# Mutating a nanobody against a Deinococcus CheY protein

The target was the putative response regulator CheY from Deinococcus.

Target sequence: MRPTLRILLLEPDPGDLLLVQEALSRHPAVAVTCCQCAADVLSALRDPDLTLPHLILMEPYLPKESGVDLIRTIKNDPRSGFIPLIALSSVDDMASVALAYSLGVSSYVLKPSTYKDFEARLDAMLNFWHFAGQHLPVAQ

Starting nanobody, numbered sequentially along the chain: QVQLVESGGALVQPGGSLRLSCAASGFTISDKWMRWYRQAPGKEREWVAGMLGGTGVTSYEDSVKGRFTISRDDARNTVYLQMNSLKPEDTAVYYCNVKLRRSYWGQGTQVTVSS

Modelled complex:
Amino acid sequence: MRPTLRILLLEPDPGDLLLVQEALSRHPAVAVTCCQCAADVLSALRDPDLTLPHLILMEPYLPKESGVDLIRTIKNDPRSGFIPLIALSSVDDMASVALAYSLGVSSYVLKPSTYKDFEARLDAMLNFWHFAGQHLPVAQ
Amino acid sequence: QVQLVESGGALVQPGGSLRLSCAASGFTISDKWMRWYRQAPGKEREWVAGMLGGTGVTSYEDSVKGRFTISRDDARNTVYLQMNSLKPEDTAVYYCNVKLRRSYWGQGTQVTVSS
Repeated sequence: MRPTLRILLLEPDPGDLLLVQEALSRHPAVAVTCCQCAADVLSALRDPDLTLPHLILMEPYLPKESGVDLIRTIKNDPRSGFIPLIALSSVDDMASVALAYSLGVSSYVLKPSTYKDFEARLDAMLNFWHFAGQHLPVAQ
Repeated sequence: QVQLVESGGALVQPGGSLRLSCAASGFTISDKWMRWYRQAPGKEREWVAGMLGGTGVTSYEDSVKGRFTISRDDARNTVYLQMNSLKPEDTAVYYCNVKLRRSYWGQGTQVTVSS
């Protein structure tokens, strides 16, 4: 028996968004809020009528805006800074990975080249956060 | 070497049909997320359709649902886009795409729908 894990997902490419949504849909105890830009993310986190996510899953390297600035904004805001932020990206150079961790990313998940490997990585991440990860108490 | 080569683009009349092909080399398509995108003049490239490897699940952009069908031939390592009931707004360069460690694109094939 697992409580529903709320994920806020930022993926600006509709093709990649579909990939991530399909992989997450195989997990019945997961609820996903999808965002395509930084403004969507900030709007969702700032809405007092919405329940905060347990996790933020995002592409840090956005095509038309700074994901670095977005991560800083999220992590510096006392309302959202405690939420684990998981980078999900194809970028694998060590400088980019190190930068993400220095900004407070909880883990950096490299997008693999096959869907089977992608499912396996998401399964591992979700099982960790359902069973082992400590969340702040859910208000609702 | 990862390579994608599109073909099958042509000039067709409204209501016509085309089948685009994307021949892949340097990797096996059967377990990959294969996609079609298009770019109309003066517009940004937009996603059209995708097919998940392994499961075979397909998805389509709303404006092409029911008219376009993505498929694959694993023996030929080729992805197809069957386009029916073509409209002038479908005029674009169509690109095949795969994401491995990075995103790989074909050169594109021009589809023109005009009377």

All structures and binding effects described here were computed, and none was measured.

## Step 1: K32Y

With K32Y, the nanobody likely ranked below the starting design, our first incumbent, in predicted binding. Lys32 in CDR1 had rested against target Ser113 and Thr114. The mutant could not be placed reliably on the target, so we can only infer that an aromatic ring suited this polar loop less than flexible lysine did.

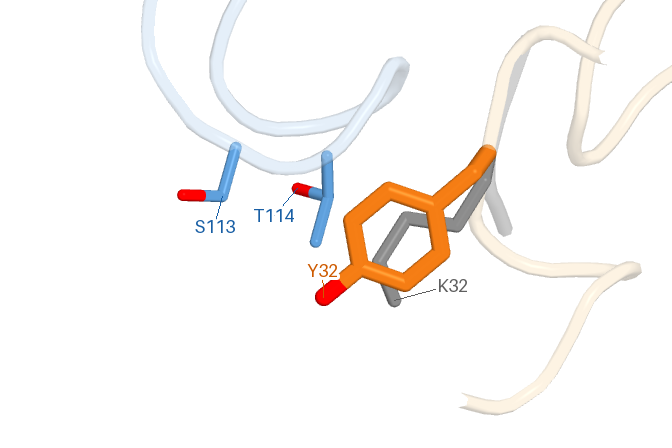
K32Y beside target Ser113 and Thr114, with the old side chain gray, the new one orange and target residues blue. The close-ups each come from a single predicted structure, whose polar contacts are dashed; the text follows the consensus of the predictions, so the two can differ.

## Step 2: R35K/L52G/L100N

With R35K/L52G/L100N in place, the modelled binder plausibly bound worse than the incumbent. Arg35 in CDR1 had formed a salt bridge with target Asp16, Leu52 in CDR2 had lain against target Glu22 and Tyr115, and Leu100 in CDR3 had met target Ser113. Lysine kept the charge, but both leucines gave up hydrophobic surface. No dependable pose emerged, and no single mutation could be blamed.

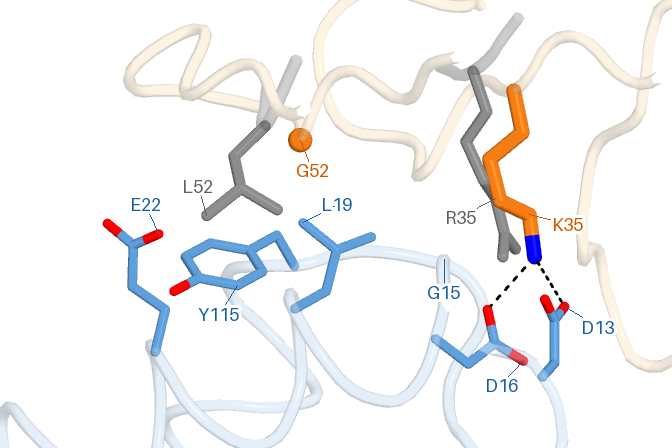
R35K and L52G near target Asp13, Asp16, Glu22 and Tyr115.

## Step 3: G53D/S59L/L100M

There was reason to expect that G53D/S59L/L100M weakened binding. In CDR2, Gly53 had grazed target Tyr115 and Ser59 had touched target Leu18, while Leu100 had contacted target Ser113. Added charge or bulk may have disturbed these sites, but the mutant's position was too uncertain to tell.

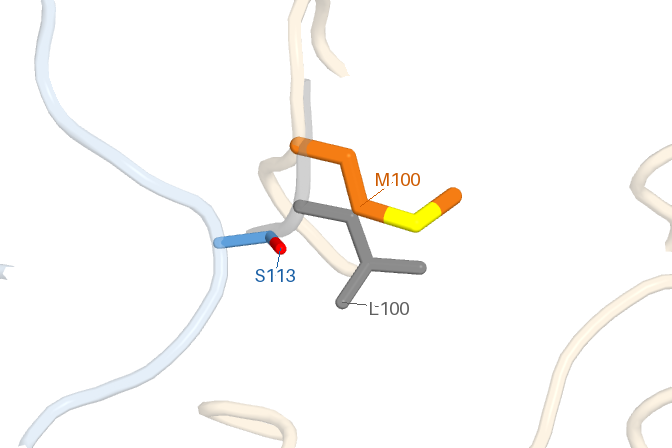
L100M beside target Ser113.

## Step 4: L52F

The L52F form was predicted to perform worse than the incumbent, and its binding geometry was unresolved. Phenylalanine preserved the hydrophobic character of Leu52, which suggests that the space beside target Glu22 and Tyr115 was poorly shaped for a broad ring.

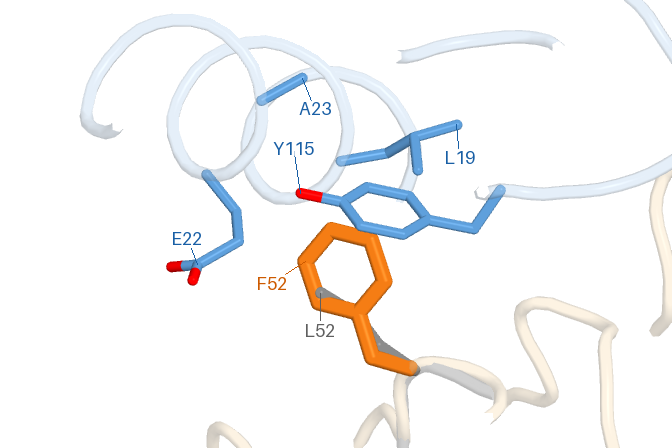
L52F, laid onto the earlier design's pose, near target Leu19, Glu22, Ala23 and Tyr115.

## Step 5: W33F

In this binder, W33F reduced predicted binding. Trp33 in CDR1 had covered target Leu18 and Leu19 and hydrogen-bonded to the backbone of target Gly15. Phenylalanine cannot donate that bond, but without a trustworthy pose, the missing bond could not be separated from a poor fit of the ring.

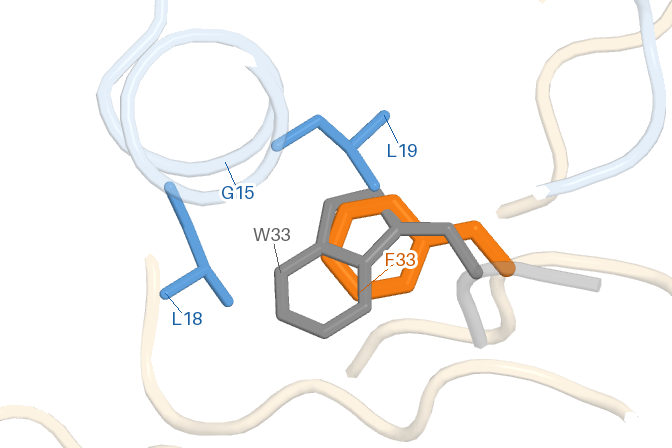
W33F beside target Gly15, Leu18 and Leu19.

## Step 6: S59F

With S59F, the nanobody likely fell below the incumbent in computed binding. Ser59 had sat against target Leu18, seemingly a good partner for a hydrophobic ring. The model settled on no clear complex, perhaps because there was room only for a small side chain.

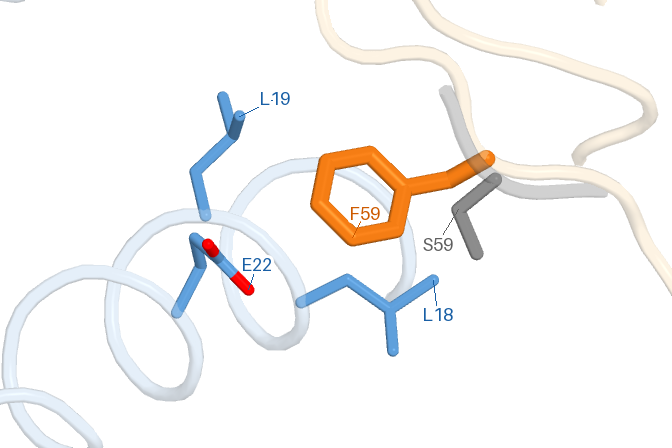
S59F near target Leu18, Leu19 and Glu22.

## Step 7: T55V/L100N/R101L

With T55V/L100N/R101L in place, the binder plausibly bound worse, according to the prediction. Thr55 in CDR2 had leaned on target Tyr115, Leu100 had met target Ser113, and Arg101 in CDR3 had brushed target Ser90. The mutations removed a hydroxyl, a hydrophobic side chain and a positive charge, respectively. The pose was uncertain and their effects were inseparable.

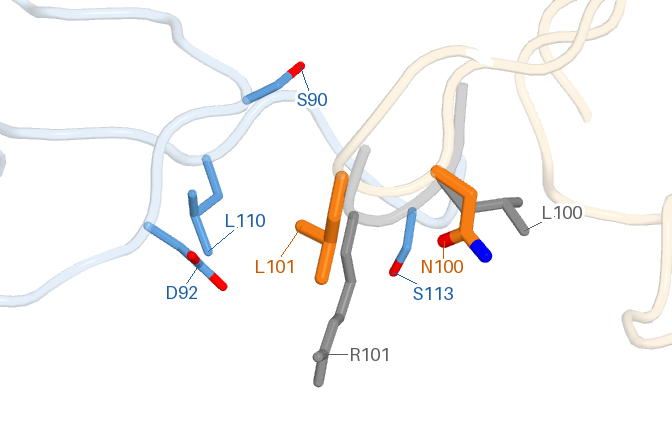
L100N and R101L near target Ser90, Asp92 and Ser113.

## Step 8: K99I

There was reason to expect weaker binding with K99I. Lys99 in CDR3 had formed a salt bridge with target Asp16, while lying near the like charge of target Lys111. Isoleucine removed both attraction and repulsion, and gave no reliable pose. The site appeared to need a long, positively charged side chain more than relief from repulsion.

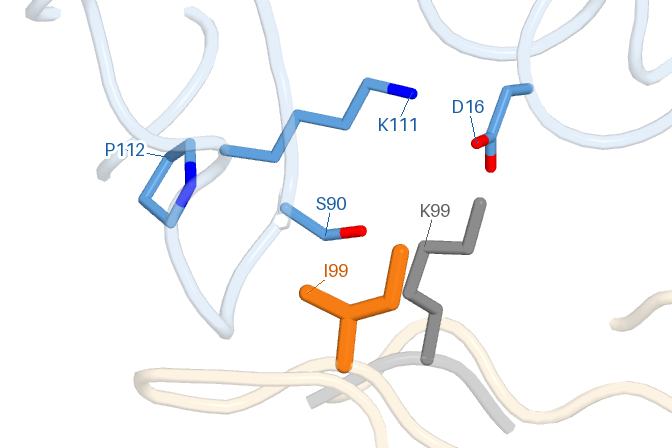
K99I near target Asp16, Ser90, Lys111 and Pro112.

## Step 9: W33I

The W33I form was predicted to perform on a par with the incumbent, and it was not carried forward. Ile33 kept contact with target Leu19 but lost tryptophan's hydrogen bond to target Gly15 and its contact with target Leu18. Binder Leu52 now reached that leucine, and Lys99 no longer lay close to target Lys111.

The hydrogen bond was therefore dispensable in the model. Since phenylalanine had fared worse, shape probably mattered at position 33.

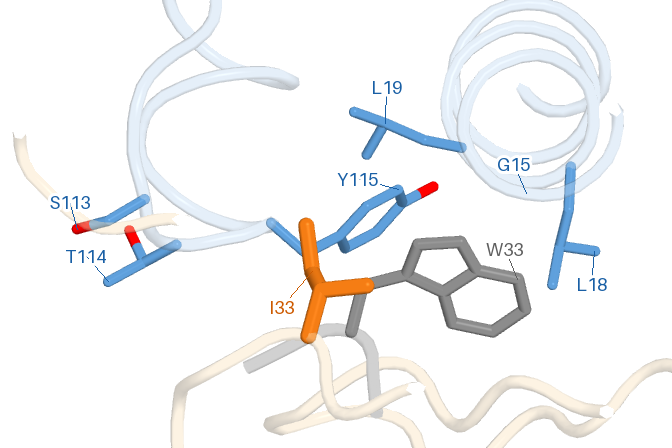
W33I near target Gly15, Leu18 and Leu19.

## Step 10: W33V/L52I/S103Y

In this binder, W33V/L52I/S103Y boosted predicted binding, and the mutant became the incumbent. Val33, like isoleucine, kept target Leu19 while giving up the Gly15 hydrogen bond and the Leu18 contact. Ile52 took up target Leu18 and retained target Glu22 and Tyr115. In CDR3, Ser103 had made no lasting contact, whereas Tyr103 lay against target Asp16 and hydrogen-bonded to it.

Nearby, Arg35 gained contact with target Gly15. Lys99 lost its salt bridge to target Asp16 and its like-charge encounter with target Lys111, and instead hydrogen-bonded to that lysine's backbone. Both the rearranged hydrophobic contacts and the new tyrosine may have helped, but none of the mutations was tested alone.

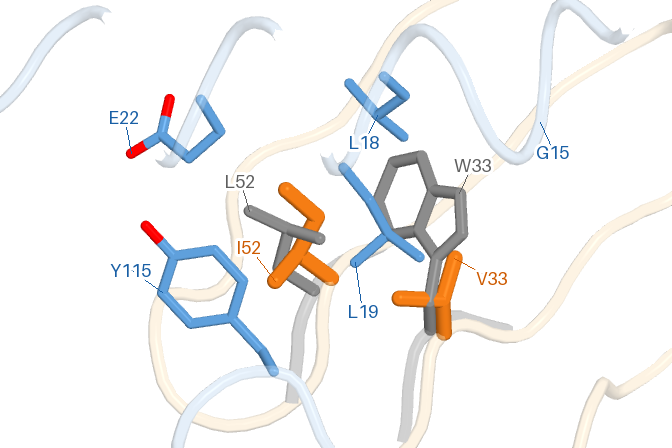
L52I and W33V near target Gly15, Leu18, Leu19, Glu22 and Tyr115.

## Step 11: K32E

With K32E, the nanobody likely ranked far below the new incumbent in predicted binding, and it had no credible pose. Lys32 had still rested on target Ser113 and Thr114. Neither is charged, so these contacts did not explain the size of the drop. Together with K32Y, the result suggested a preference for lysine's positive charge or long reach.

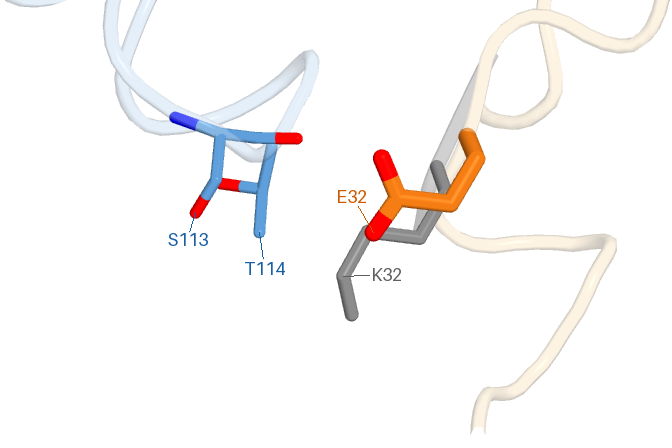
K32E beside target Ser113 and Thr114.

## Step 12: D31E/R35D/I52M

With D31E/R35D/I52M in place, the modelled binder plausibly bound far worse. Asp31 in CDR1 had touched target Thr114, Arg35 had paired with target Asp16, and Ile52 had spanned target Leu18, Glu22 and Tyr115. Placing an aspartate opposite Asp16 would be expected to turn attraction into repulsion. This remained a suspicion, since the mutations came together and the complex was poorly defined.

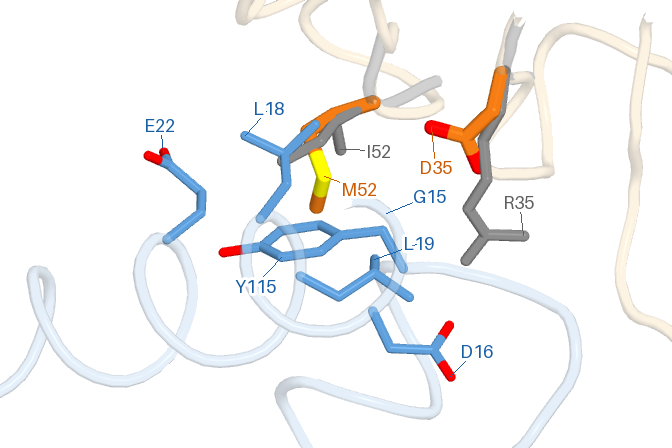
I52M and R35D, laid onto the earlier design's pose, near target Asp16, Leu18, Glu22 and Tyr115.

## Step 13: I52V

There was reason to expect that I52V made binding neither stronger nor weaker, so Ile52 stayed. Valine kept the same contacts with target Leu18, Glu22 and Tyr115. A compact, branched side chain seemed sufficient, with isoleucine's extra carbon adding little.

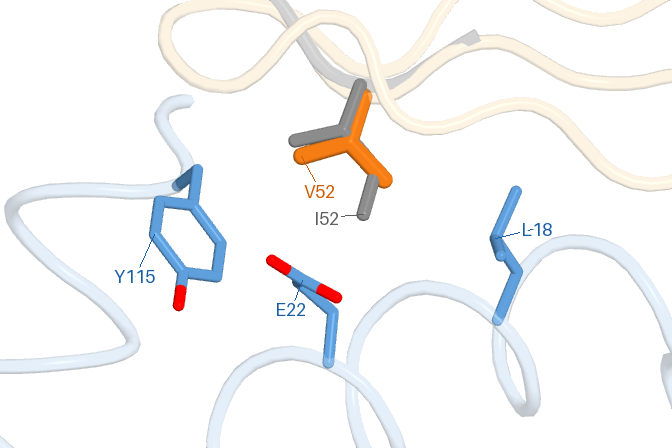
I52V beside target Leu18, Glu22 and Tyr115.

## Step 14: G50L/G53D/K99I

The G50L/G53D/K99I form was predicted to perform far worse than the incumbent and could not be positioned with confidence. The CDR2 glycines, Gly50 and Gly53, had only skimmed target Leu18 and Tyr115, respectively. Lys99 had touched target Ser90 and hydrogen-bonded to the backbone of target Lys111, which an isoleucine side chain cannot do. K99I had already lowered predicted binding in the starting design, but replacing the glycines may also have crowded or stiffened CDR2.

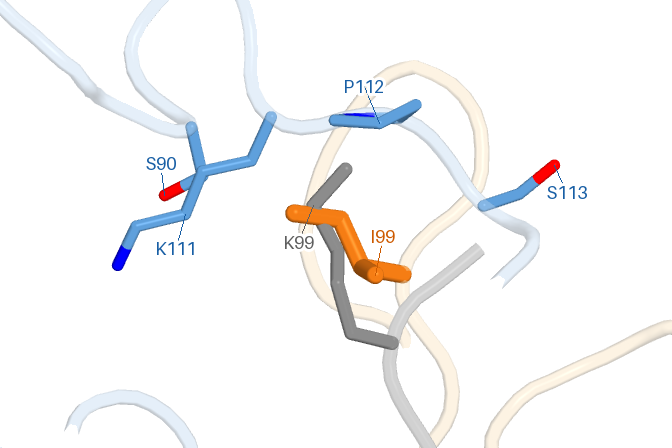
K99I near target Ser90, Lys111, Pro112 and Ser113.

## Step 15: D31N/I52L/V57I

In this binder, D31N/I52L/V57I sharply reduced predicted binding and left the pose in doubt. Asp31 had met target Thr114, Ile52 had contacted target Leu18, Glu22 and Tyr115, and Val57 in CDR2 had rested on that same glutamate. Each substitution was conservative, and leucine had occupied position 52 at the start. The contacts did not account for so large a loss.

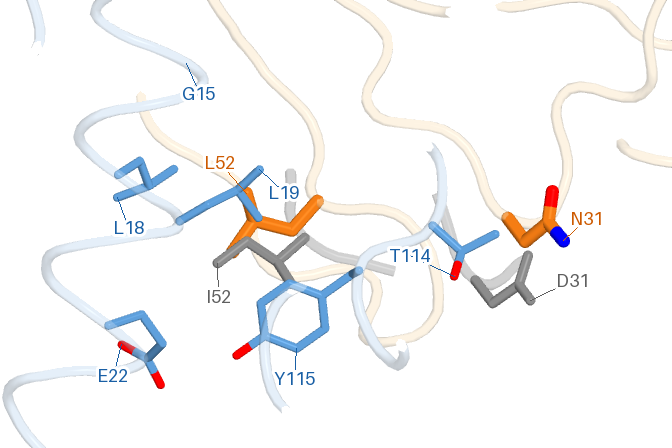
I52L and D31N near target Leu18, Glu22, Thr114 and Tyr115.

## Step 16: K99R

With K99R, the nanobody likely ranked far above the incumbent in predicted binding, and it took over that role. Lys99 had touched target Ser90 and bonded to the backbone of target Lys111. Arg99 gave up the serine contact, lay against target Asp16 and Lys111, restored the Asp16 salt bridge, and hydrogen-bonded to the backbones of target Lys111 and Pro112. Binder Arg35 also gained a salt bridge to target Asp13, which Tyr103 now touched.

Arginine's broad guanidinium group can donate hydrogen bonds in several directions. That probably let it engage the aspartate and the loop backbone together, whereas lysine had held one or the other and isoleucine could bond to neither.

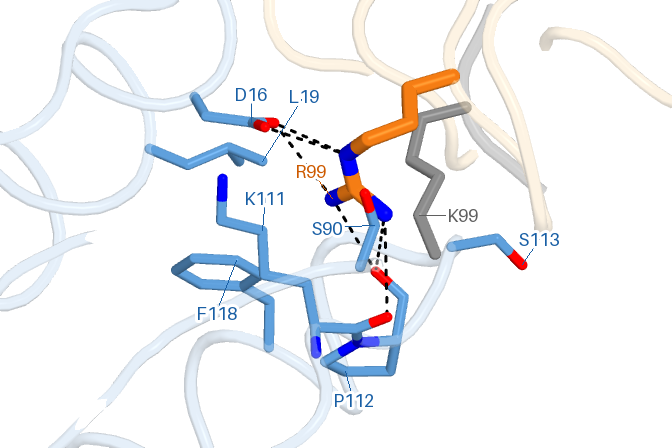
K99R near target Asp16, Ser90, Lys111 and Pro112.

## Step 17: K32Y/V33W/V57I

With K32Y/V33W/V57I in place, the binder plausibly bound far worse in the prediction, and the incumbent stayed. Lys32 had contacted target Ser113 and Thr114, Val33 target Gly15 and Leu19, and Val57 target Glu22. K32Y had been unfavorable alone, and the restored tryptophan may have crowded the rearranged interface. No convincing pose was available to apportion the loss.

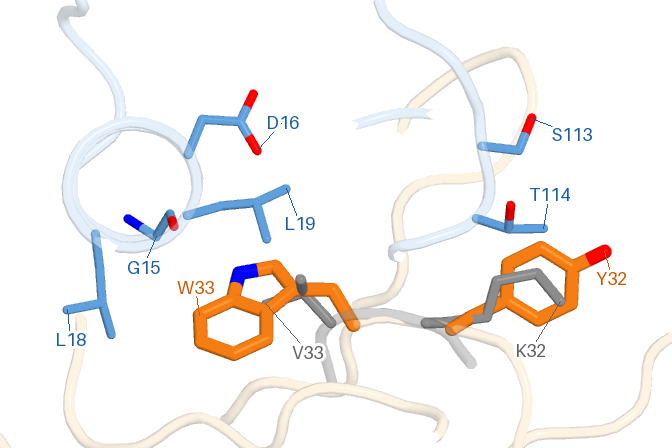
V33W and K32Y near target Gly15, Leu18, Leu19, Ser113 and Thr114.

## What the target wanted

The best design carried W33V/L52I/K99R/S103Y. It was predicted to bind far better than the start, with moderate confidence in its modelled interface.

Final sequence: QVQLVESGGALVQPGGSLRLSCAASGFTISDKVMRWYRQAPGKEREWVAGMIGGTGVTSYEDSVKGRFTISRDDARNTVYLQMNSLKPEDTAVYYCNVRLRRYYWGQGTQVTVSS

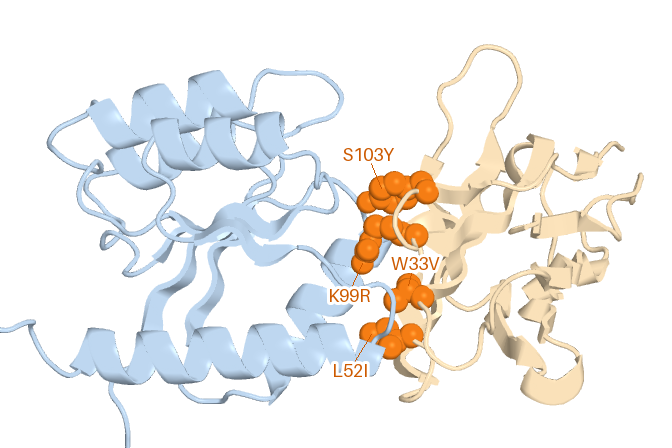
The final complex, with the target pale blue, the binder pale orange and side chains that differ from the start as orange spheres.

The predictions favored positive charges and hydrogen-bond donors facing target Asp13 and Asp16. Binder Arg99 had the clearest support, linking Asp16 to the backbone of the target's Lys111–Pro112 loop. Arg35 paired with both aspartates, Tyr103 hydrogen-bonded to Asp16, and framework Tyr37 to Asp13. Further out, binder Glu44 paired with target Lys64, and Arg101 with target Asp92.

Against the target's helical surface at Leu18, Leu19, Glu22 and Tyr115, the predictions favored compact, branched hydrophobic residues: valine at binder position 33, and isoleucine or valine at 52. Framework Trp47 covered target Pro14 and Gly15. The models also favored keeping binder Lys32 against target Ser113 and Thr114, and a small serine at 59.

The predictions argued against phenylalanine at binder positions 33, 52 and 59, tyrosine or glutamate at 32, and isoleucine at 99. An acidic residue at 35 and replacements for Gly50, Gly53, Val57 or Leu100 also looked risky, although these were seen only in combination with other mutations.